# An antibody Fv against UPF0102 protein DDY70_00505

This site poses a problem of mixed chemistry: arginines from a helix and the following loop lie beside hydrophobic side chains. An antibody must cover nonpolar surface while leaving the positive charges paired or in water. The target is UPF0102 protein DDY70_00505 from Eubacteriales, possibly just one domain of it. All structures and binding effects described here are computed predictions, not laboratory measurements.

Target sequence: MKILDLLTPKRITGNYGEKQAAKYLRRHGYKILARNYVAAGAEIDLVARTRDTTVFVEVKTRREGHESPCEPRPASAVTPEKQRKIISAARAFMRRERAVSRLRFDIAEVILYDEKKPKVKEIRHLISAFSLDTAYQR

Starting Fv: VH: QVQLQESGPGLVKPSETLSLTCAVSGYSILRLFYTGWIRQPPGKGLEWIGSILALVLTDYNPSLKSRVTISVDTSKNQFSLKLSSVTAADTAVYYCAGETSTVPGTENWGQGTLVTVSS VL: QSVLTQPPSVSAAPGQKVTISCSGSSSNIGSNYVSWYQQLPGTAPKLLIYDNNKRPSGIPDRFSGSKSGTSATLGITGLQTGDEADYYCGTWDDSNHLVFGGGTKLEIK

In silico complex, binder last:
Amino acid sequence: MKILDLLTPKRITGNYGEKQAAKYLRRHGYKILARNYVAAGAEIDLVARTRDTTVFVEVKTRREGHESPCEPRPASAVTPEKQRKIISAARAFMRRERAVSRLRFDIAEVILYDEKKPKVKEIRHLISAFSLDTAYQR
Amino acid sequence: QVQLQESGPGLVKPSETLSLTCAVSGYSILRLFYTGWIRQPPGKGLEWIGSILALVLTDYNPSLKSRVTISVDTSKNQFSLKLSSVTAADTAVYYCAGETSTVPGTENWGQGTLVTVSS
Amino acid sequence: QSVLTQPPSVSAAPGQKVTISCSGSSSNIGSNYVSWYQQLPGTAPKLLIYDNNKRPSGIPDRFSGSKSGTSATLGITGLQTGDEADYYCGTWDDSNHLVFGGGTKLEIK
Repeated sequence: MKILDLLTPKRITGNYGEKQAAKYLRRHGYKILARNYVAAGAEIDLVARTRDTTVFVEVKTRREGHESPCEPRPASAVTPEKQRKIISAARAFMRRERAVSRLRFDIAEVILYDEKKPKVKEIRHLISAFSLDTAYQR
Repeated sequence: QVQLQESGPGLVKPSETLSLTCAVSGYSILRLFYTGWIRQPPGKGLEWIGSILALVLTDYNPSLKSRVTISVDTSKNQFSLKLSSVTAADTAVYYCAGETSTVPGTENWGQGTLVTVSS
Repeated sequence: QSVLTQPPSVSAAPGQKVTISCSGSSSNIGSNYVSWYQQLPGTAPKLLIYDNNKRPSGIPDRFSGSKSGTSATLGITGLQTGDEADYYCGTWDDSNHLVFGGGTKLEIK
């Protein structure tokens, strides 16, 4: 990630979306374990825990009225290659934390009002959006 | 501290399946973050065979993965190795290893068992 | 050939210090934690160092580990005859495979 990417409006909106997704998850009983976790050549937007499950969350931010990346199916919103990268980073996370838990891969879609200042309209939490099966299927 | 003990036949005929069991004591296998198998041919170095992380993430050495299966039996507090179609090159001391999820730096190895592949 | 490169042997006198190197790549040592193992003659390997530089309970502080770039180093000070053993480095790689060095035989003269 380059410094110039951090200064673009798209990057600023993405950072806001990630913060809002983290707040949403905390309100719904999740503990946030990490943000922007980098390992094994990949990045996981959020790592969270709920009871006996560690949840790896991809955050997708869009403005209202734009096409949803999560349709027609949640699994298609993340390419198989990206799914494999996320899973490889999740394996690294589990090794480092020495965690024994169930694993789950979710998408949090953050929908903003179509206005200059970012403001959340809705967050859609797509539980179990992909798995080892979908990542390694041909 | 977790204790591990390998068991199984010490002699296996070529082309047959090598089968070993690791008995876990001192802790429930459900609390092991890492369970794995490593081998060491006589006079040589360590070779990782495969492992199960967090009881669900199975990985195998690519050079062996077509012939190897690692499994867990939680009711017996054991995990197992099967290596099919063995040859003399599979003669080695076989170790099981494990690490608890509650305390870092607790990786422990069994004492090892020599498996000889010979006709 | 082992994925990680270690010298085949090192030697030193009692009371001295020694270092053992372990050279790898960006996809293993460069991005993953390194462990070190001691294998006394006729015994199973024993964890000596984990997470690059941390000691398990019961390992004296004369054993130390460090990592810089794609290389790791085991340091042993105050050498004793009981330290004569084979020493292995190990790390996970970015494909989630566990890889080892070829081992270094420490001789106490």

Numbering runs sequentially along each chain and follows no antibody scheme. Each mutant is built on and compared with the working design, the best one up to that point.

## Around target Arg91 and Arg98

Heavy-chain p.Leu57Phe leaves the prediction about level. In CDR-H2, leucine lies against target Arg91 and Leu103, and the larger ring also reaches Ile87 and Leu132. The wider coverage brings no clear advantage, so leucine stays.

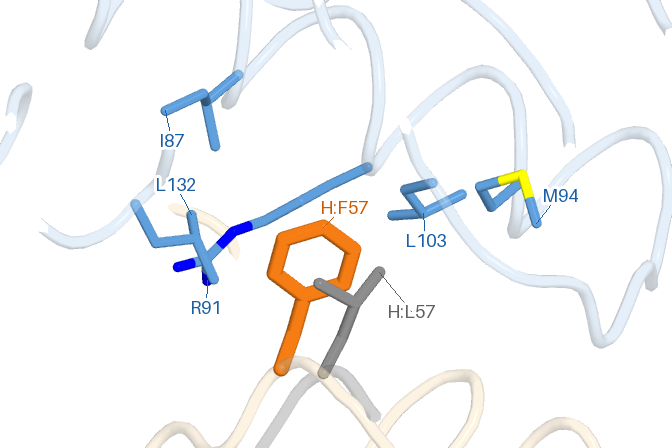
Heavy-chain p.Leu57Phe near target Ile87, Arg91, Leu103 and Leu132, with the old side chain gray, the new one orange and the target blue. In every panel, a dashed line is a polar contact in that particular model; the discussion ignores those that don't recur across predictions.

Heavy-chain p.Glu99Ile + p.Pro104Tyr + light-chain p.Asn96Ser is disfavored by the calculation and dropped. Originally, Glu99 forms a salt bridge with target Arg98, Pro104 rests against that arginine, and Asn96 touches target Arg91 and hydrogen-bonds to Arg95. The mutant cannot be placed reliably. Removing a charge partner is a plausible cause, but the mutations are not separated.

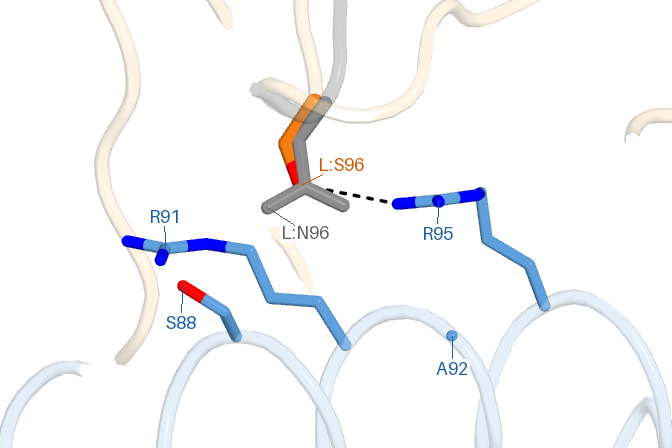
Light-chain p.Asn96Ser near target Ser88, Arg91, Ala92 and Arg95.

The calculation favors heavy-chain p.Phe33Leu, which becomes the working design. In CDR-H1, phenylalanine meets target Met94, Arg95 and Arg98, whereas leucine keeps only the arginines. Heavy-chain Ala54 gains target Val100, and light-chain Asp51 loses its salt bridge to Arg98. The smaller side chain may let neighboring loops settle differently, though the contacts alone do not explain the gain.

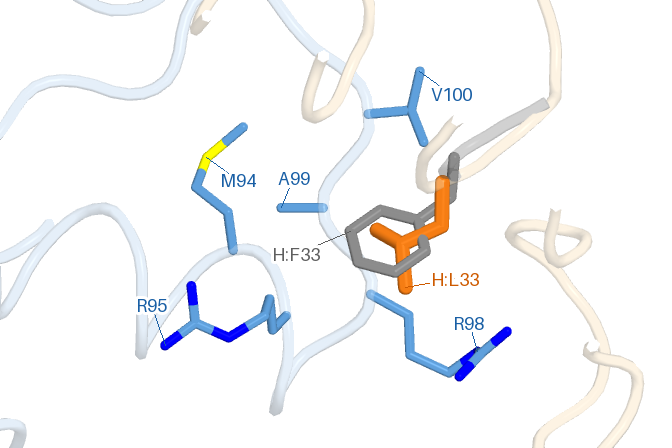
Heavy-chain p.Phe33Leu near target Met94, Arg95, Arg98 and Val100.

On this background, heavy-chain p.Leu57Phe is again neither favored nor disfavored. The ring adds target Ile87, Met94 and Leu132 to leucine's contacts. Light-chain Asp51 recovers its salt bridge, while heavy-chain Asp59 loses packing with target Arg91. The working design is unchanged.

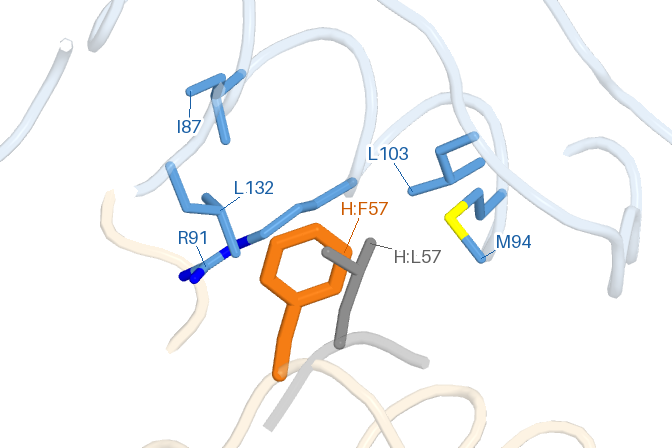
Heavy-chain p.Leu57Phe beside target Ile87, Arg91, Met94, Leu103 and Leu132.

## Around target Arg95 and Val100

Heavy-chain p.Leu53Phe is strongly disfavored. This CDR-H2 leucine sits against target Arg91 and Arg95, and with phenylalanine the model finds no dependable arrangement of the complex. The ring may fit poorly among its present neighbors, and leucine stays.

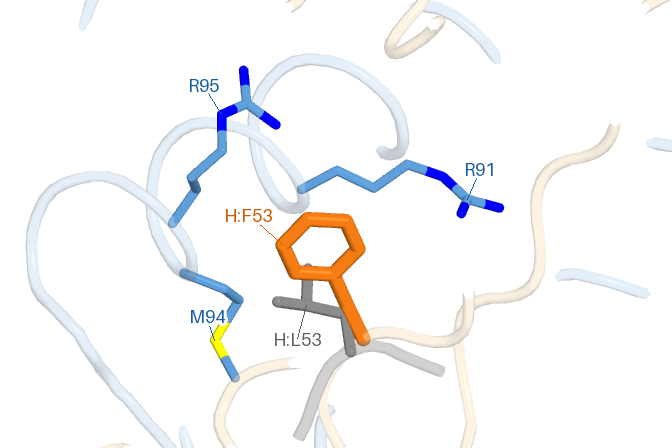
Heavy-chain p.Leu53Phe near target Arg91, Met94 and Arg95.

Light-chain p.Asn32Tyr is heavily disfavored and discarded. The CDR-L1 asparagine only grazes target Arg95 and Arg96, yet replacing it leaves the binding mode uncertain. A light contact need not mean there is room for an aromatic ring.

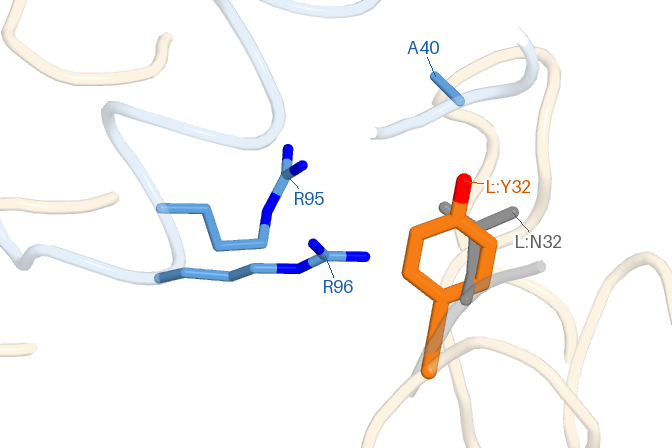
Light-chain p.Asn32Tyr near target Ala40, Arg95 and Arg96.

The calculation disfavors heavy-chain p.Leu32Pro, so it is not kept. Leucine brushes target Val100, while proline makes no consistent contact. Heavy-chain Thr102 takes over from Ala54 against Val100, and the light-chain Asp51 salt bridge returns. Proline's restricted backbone may distort CDR-H1.

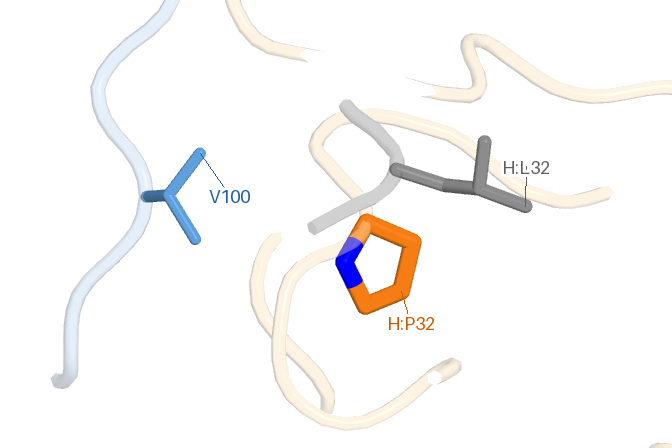
Heavy-chain p.Leu32Pro near target Val100.

Heavy-chain p.Ala54Leu + p.Leu57Phe is favored, and both mutations are carried forward. Where alanine meets only target Val100, Leu54 also reaches Met94. Phe57 adds target Leu132 to Arg91 and Leu103. Light-chain Asp51 regains its salt bridge, and heavy-chain Asp59 loses packing with Arg91. Since Phe57 alone is neutral, the gain probably needs Leu54 and its extra nonpolar coverage, whether by itself or together with the ring.

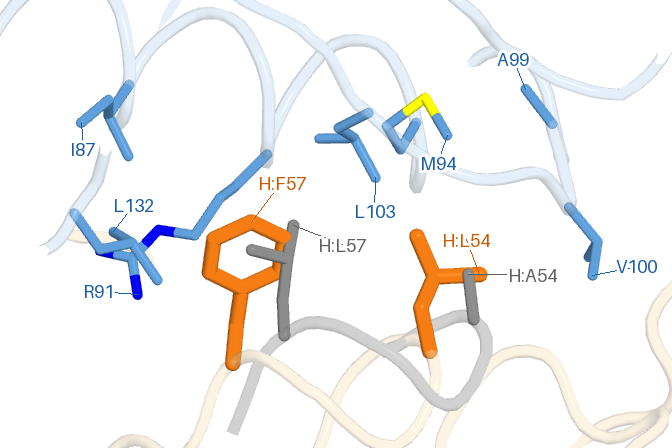
Heavy-chain p.Ala54Leu + p.Leu57Phe near target Arg91, Met94, Val100, Leu103 and Leu132.

## The CDR3 loops and heavy-chain position 53

Heavy-chain p.Pro104Asn + light-chain p.Ser95Arg makes little difference to the calculation and is not adopted. Proline's contact with target Arg98 and serine's faint one with Arg91 disappear, and neither replacement engages the target steadily. Heavy-chain Leu53 also loses target Arg95. These contacts appear dispensable here.

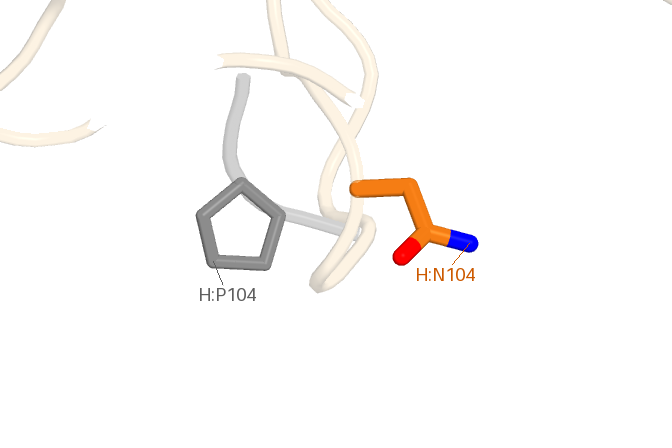
Heavy-chain p.Pro104Asn, with the old binder overlaid on the new pose and no target residue close enough to draw.

Heavy-chain p.Glu99Gln + light-chain p.Asp94Ile is strongly disfavored and rejected. Glutamine has glutamate's shape without its charge, and the salt bridge to target Arg98 fades to a marginal contact. Ile94 sits more loosely against target Ala40 than aspartate does, although heavy-chain Leu54 gains target Leu103. Losing negative charge opposite an arginine-rich surface probably matters, but each mutation's share is unknown.

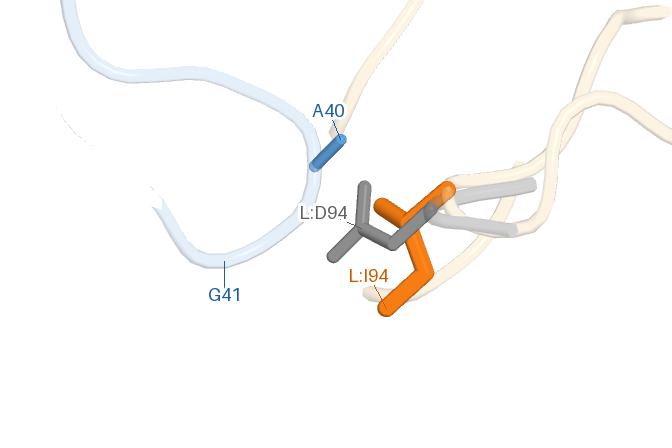
Light-chain p.Asp94Ile near target Ala40 and Gly41.

The calculation also comes out strongly against heavy-chain p.Leu53Ile + light-chain p.Asn96Asp, and neither is retained. Leu53 lies along target Arg91 and Arg95, while Asn96 touches Arg91 and hydrogen-bonds to target Ser88 and Arg95. The mutant has no trustworthy placement. Isoleucine branches nearer the backbone, and aspartate lacks the amide's hydrogen-bond donor, so either could be responsible.

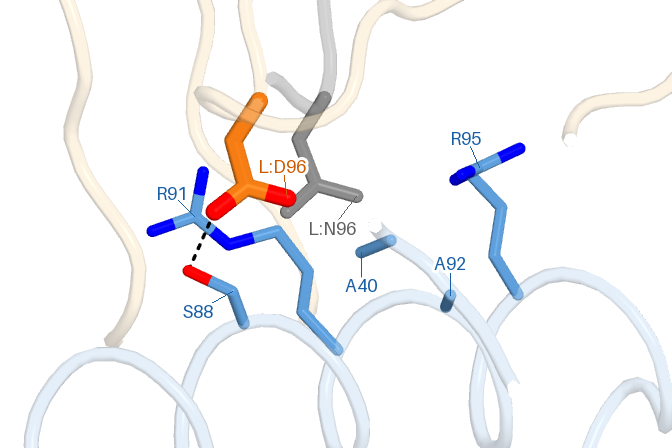
Light-chain p.Asn96Asp near target Ser88, Arg91 and Arg95.

Heavy-chain p.Leu53Phe is now favored and joins the working design. The ring keeps target Arg91 and Arg95 and adds Met94, although light-chain Asp94 loses target Ala40 and light-chain Asn96 loses a hydrogen bond to Ser88. The same mutation was strongly disfavored before heavy-chain Leu54 and Phe57 were present. Those neighbors may position CDR-H2 so that the ring fits.

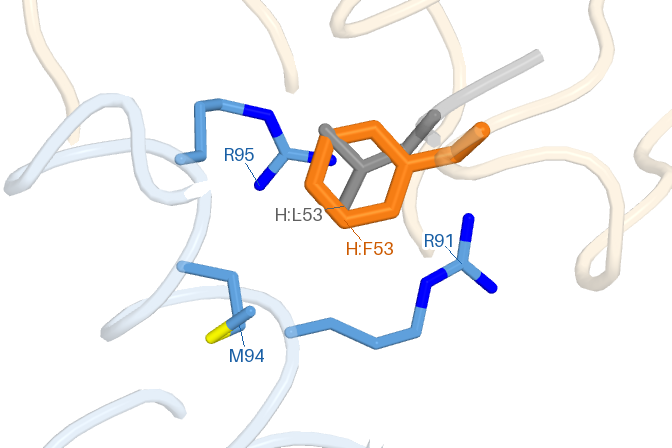
Heavy-chain p.Leu53Phe beside target Arg91, Met94 and Arg95.

## The heavy-chain rim and the hydrophobic patch

Heavy-chain p.Leu30Ser + p.Leu32Trp + p.Thr102Arg is favored by the calculation, and all three are kept. Both leucines skim target Val100. Trp32 does the same, Ser30 has no lasting contact, and position 102 has none before or after. The contacts do not explain this gain, and no single mutation can be credited.

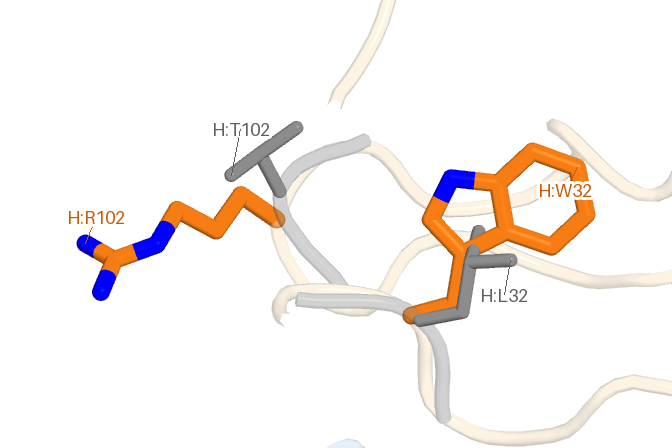
Heavy-chain p.Leu32Trp + p.Thr102Arg, with no target residue near enough to draw.

Heavy-chain p.Phe53Tyr + p.Leu54Ala + p.Phe57Leu is disfavored by a wide margin, so the working design stands. Tyr53 keeps target Arg95 but loses Arg91 and Met94. Ala54 only brushes Met94, Val100 and nearby loop residues, and Leu57 gains Met94 but gives up Ile87 and Leu132. Light-chain Asn32 gains a hydrogen bond to Arg95. Thinner coverage of the hydrophobic patch is the likely cost, perhaps compounded by tyrosine's polar hydroxyl.

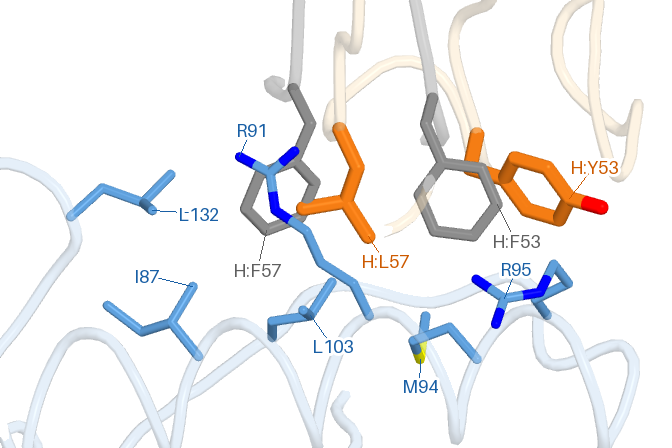
Heavy-chain p.Phe53Tyr + p.Phe57Leu near target Ile87, Arg91, Met94, Arg95, Leu103 and Leu132.

## Polar contacts with the target arginines

Heavy-chain p.Asp59Glu + light-chain p.Ser31Ala is disfavored and set aside. Glu59 preserves the salt bridge to target Arg91 and adds packing against it, while Ala31 preserves the backbone hydrogen bond to target Arg96. The contacts offer no clear reason for the decline.

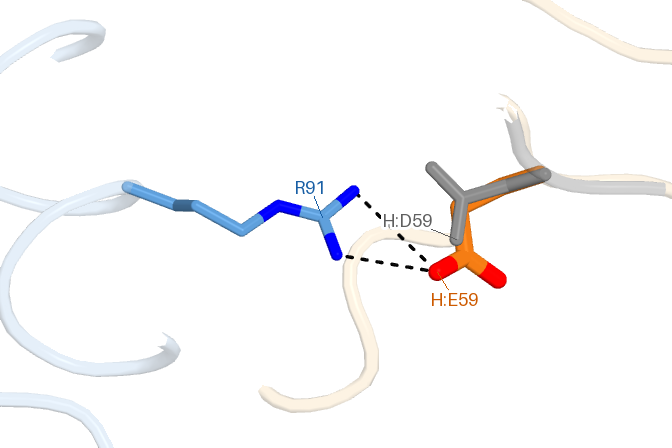
Heavy-chain p.Asp59Glu near target Arg91.

The calculation disfavors light-chain p.Asp51Glu, and aspartate stays. Both acids bridge from CDR-L2 to target Arg98, but in the mutant heavy-chain Phe53 loses target Arg91. The longer side chain may shift the Fv enough to loosen packing elsewhere.

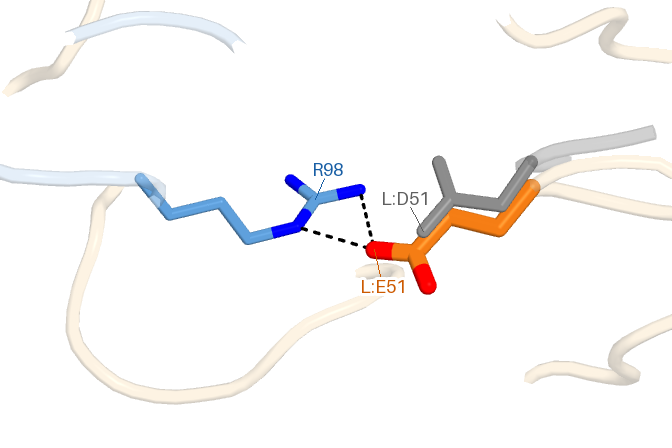
Light-chain p.Asp51Glu near target Arg98.

Light-chain p.Ser31Tyr + p.Tyr50Met is favored and adopted. Tyr31 keeps serine's backbone hydrogen bond to target Arg96, and framework Met50 is as marginal a neighbor of target Arg98 as tyrosine was. With contacts essentially unchanged, the source of the gain is unresolved.

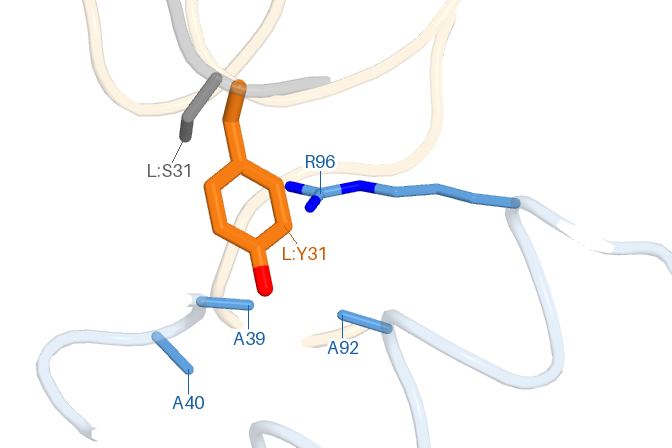
Light-chain p.Ser31Tyr near target Ala39, Ala40, Ala92 and Arg96.

## What the target asks of a binder

This last mutant is the best overall. The calculation favors it strongly over the start and models its interface with confidence. It carries heavy-chain p.Leu30Ser + p.Leu32Trp + p.Phe33Leu + p.Leu53Phe + p.Ala54Leu + p.Leu57Phe + p.Thr102Arg and light-chain p.Ser31Tyr + p.Tyr50Met.

Final Fv: VH: QVQLQESGPGLVKPSETLSLTCAVSGYSISRWLYTGWIRQPPGKGLEWIGSIFLLVFTDYNPSLKSRVTISVDTSKNQFSLKLSSVTAADTAVYYCAGETSRVPGTENWGQGTLVTVSS VL: QSVLTQPPSVSAAPGQKVTISCSGSSSNIGYNYVSWYQQLPGTAPKLLIMDNNKRPSGIPDRFSGSKSGTSATLGITGLQTGDEADYYCGTWDDSNHLVFGGGTKLEIK

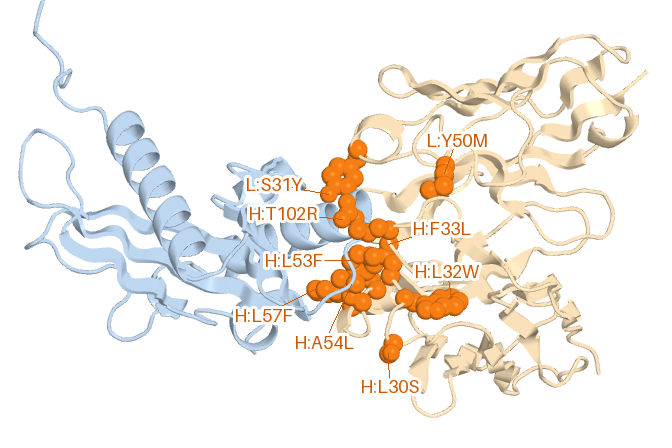
The final complex, with the target pale blue, the binder pale orange and side chains that differ from the start as orange spheres.

The predictions favor a bulky, nonpolar CDR-H2. Heavy-chain Phe53, Leu54 and Phe57 together cover target Ile87, Met94, Val100, Leu103 and Leu132 and lie against Arg91 and Arg95, with Phe53 favored only once the other two are present. Beside them, heavy-chain position 33 does better with leucine than phenylalanine.

Around that core, the predictions favor keeping acids opposite the arginines: heavy-chain Asp59 for target Arg91, and heavy-chain Glu99 and light-chain Asp51 for target Arg98. Light-chain Trp92 rests against target Arg95, light-chain Asn96 against Arg91, and the backbone of light-chain Tyr31 hydrogen-bonds to Arg96.

The calculations argue against proline at heavy-chain 32, tyrosine at light-chain 32 and glutamate at light-chain 51. Mutants that neutralize heavy-chain Glu99, lengthen heavy-chain Asp59, replace light-chain Asn96 or shrink the CDR-H2 side chains are also disfavored, though each of these changes is tested only alongside others.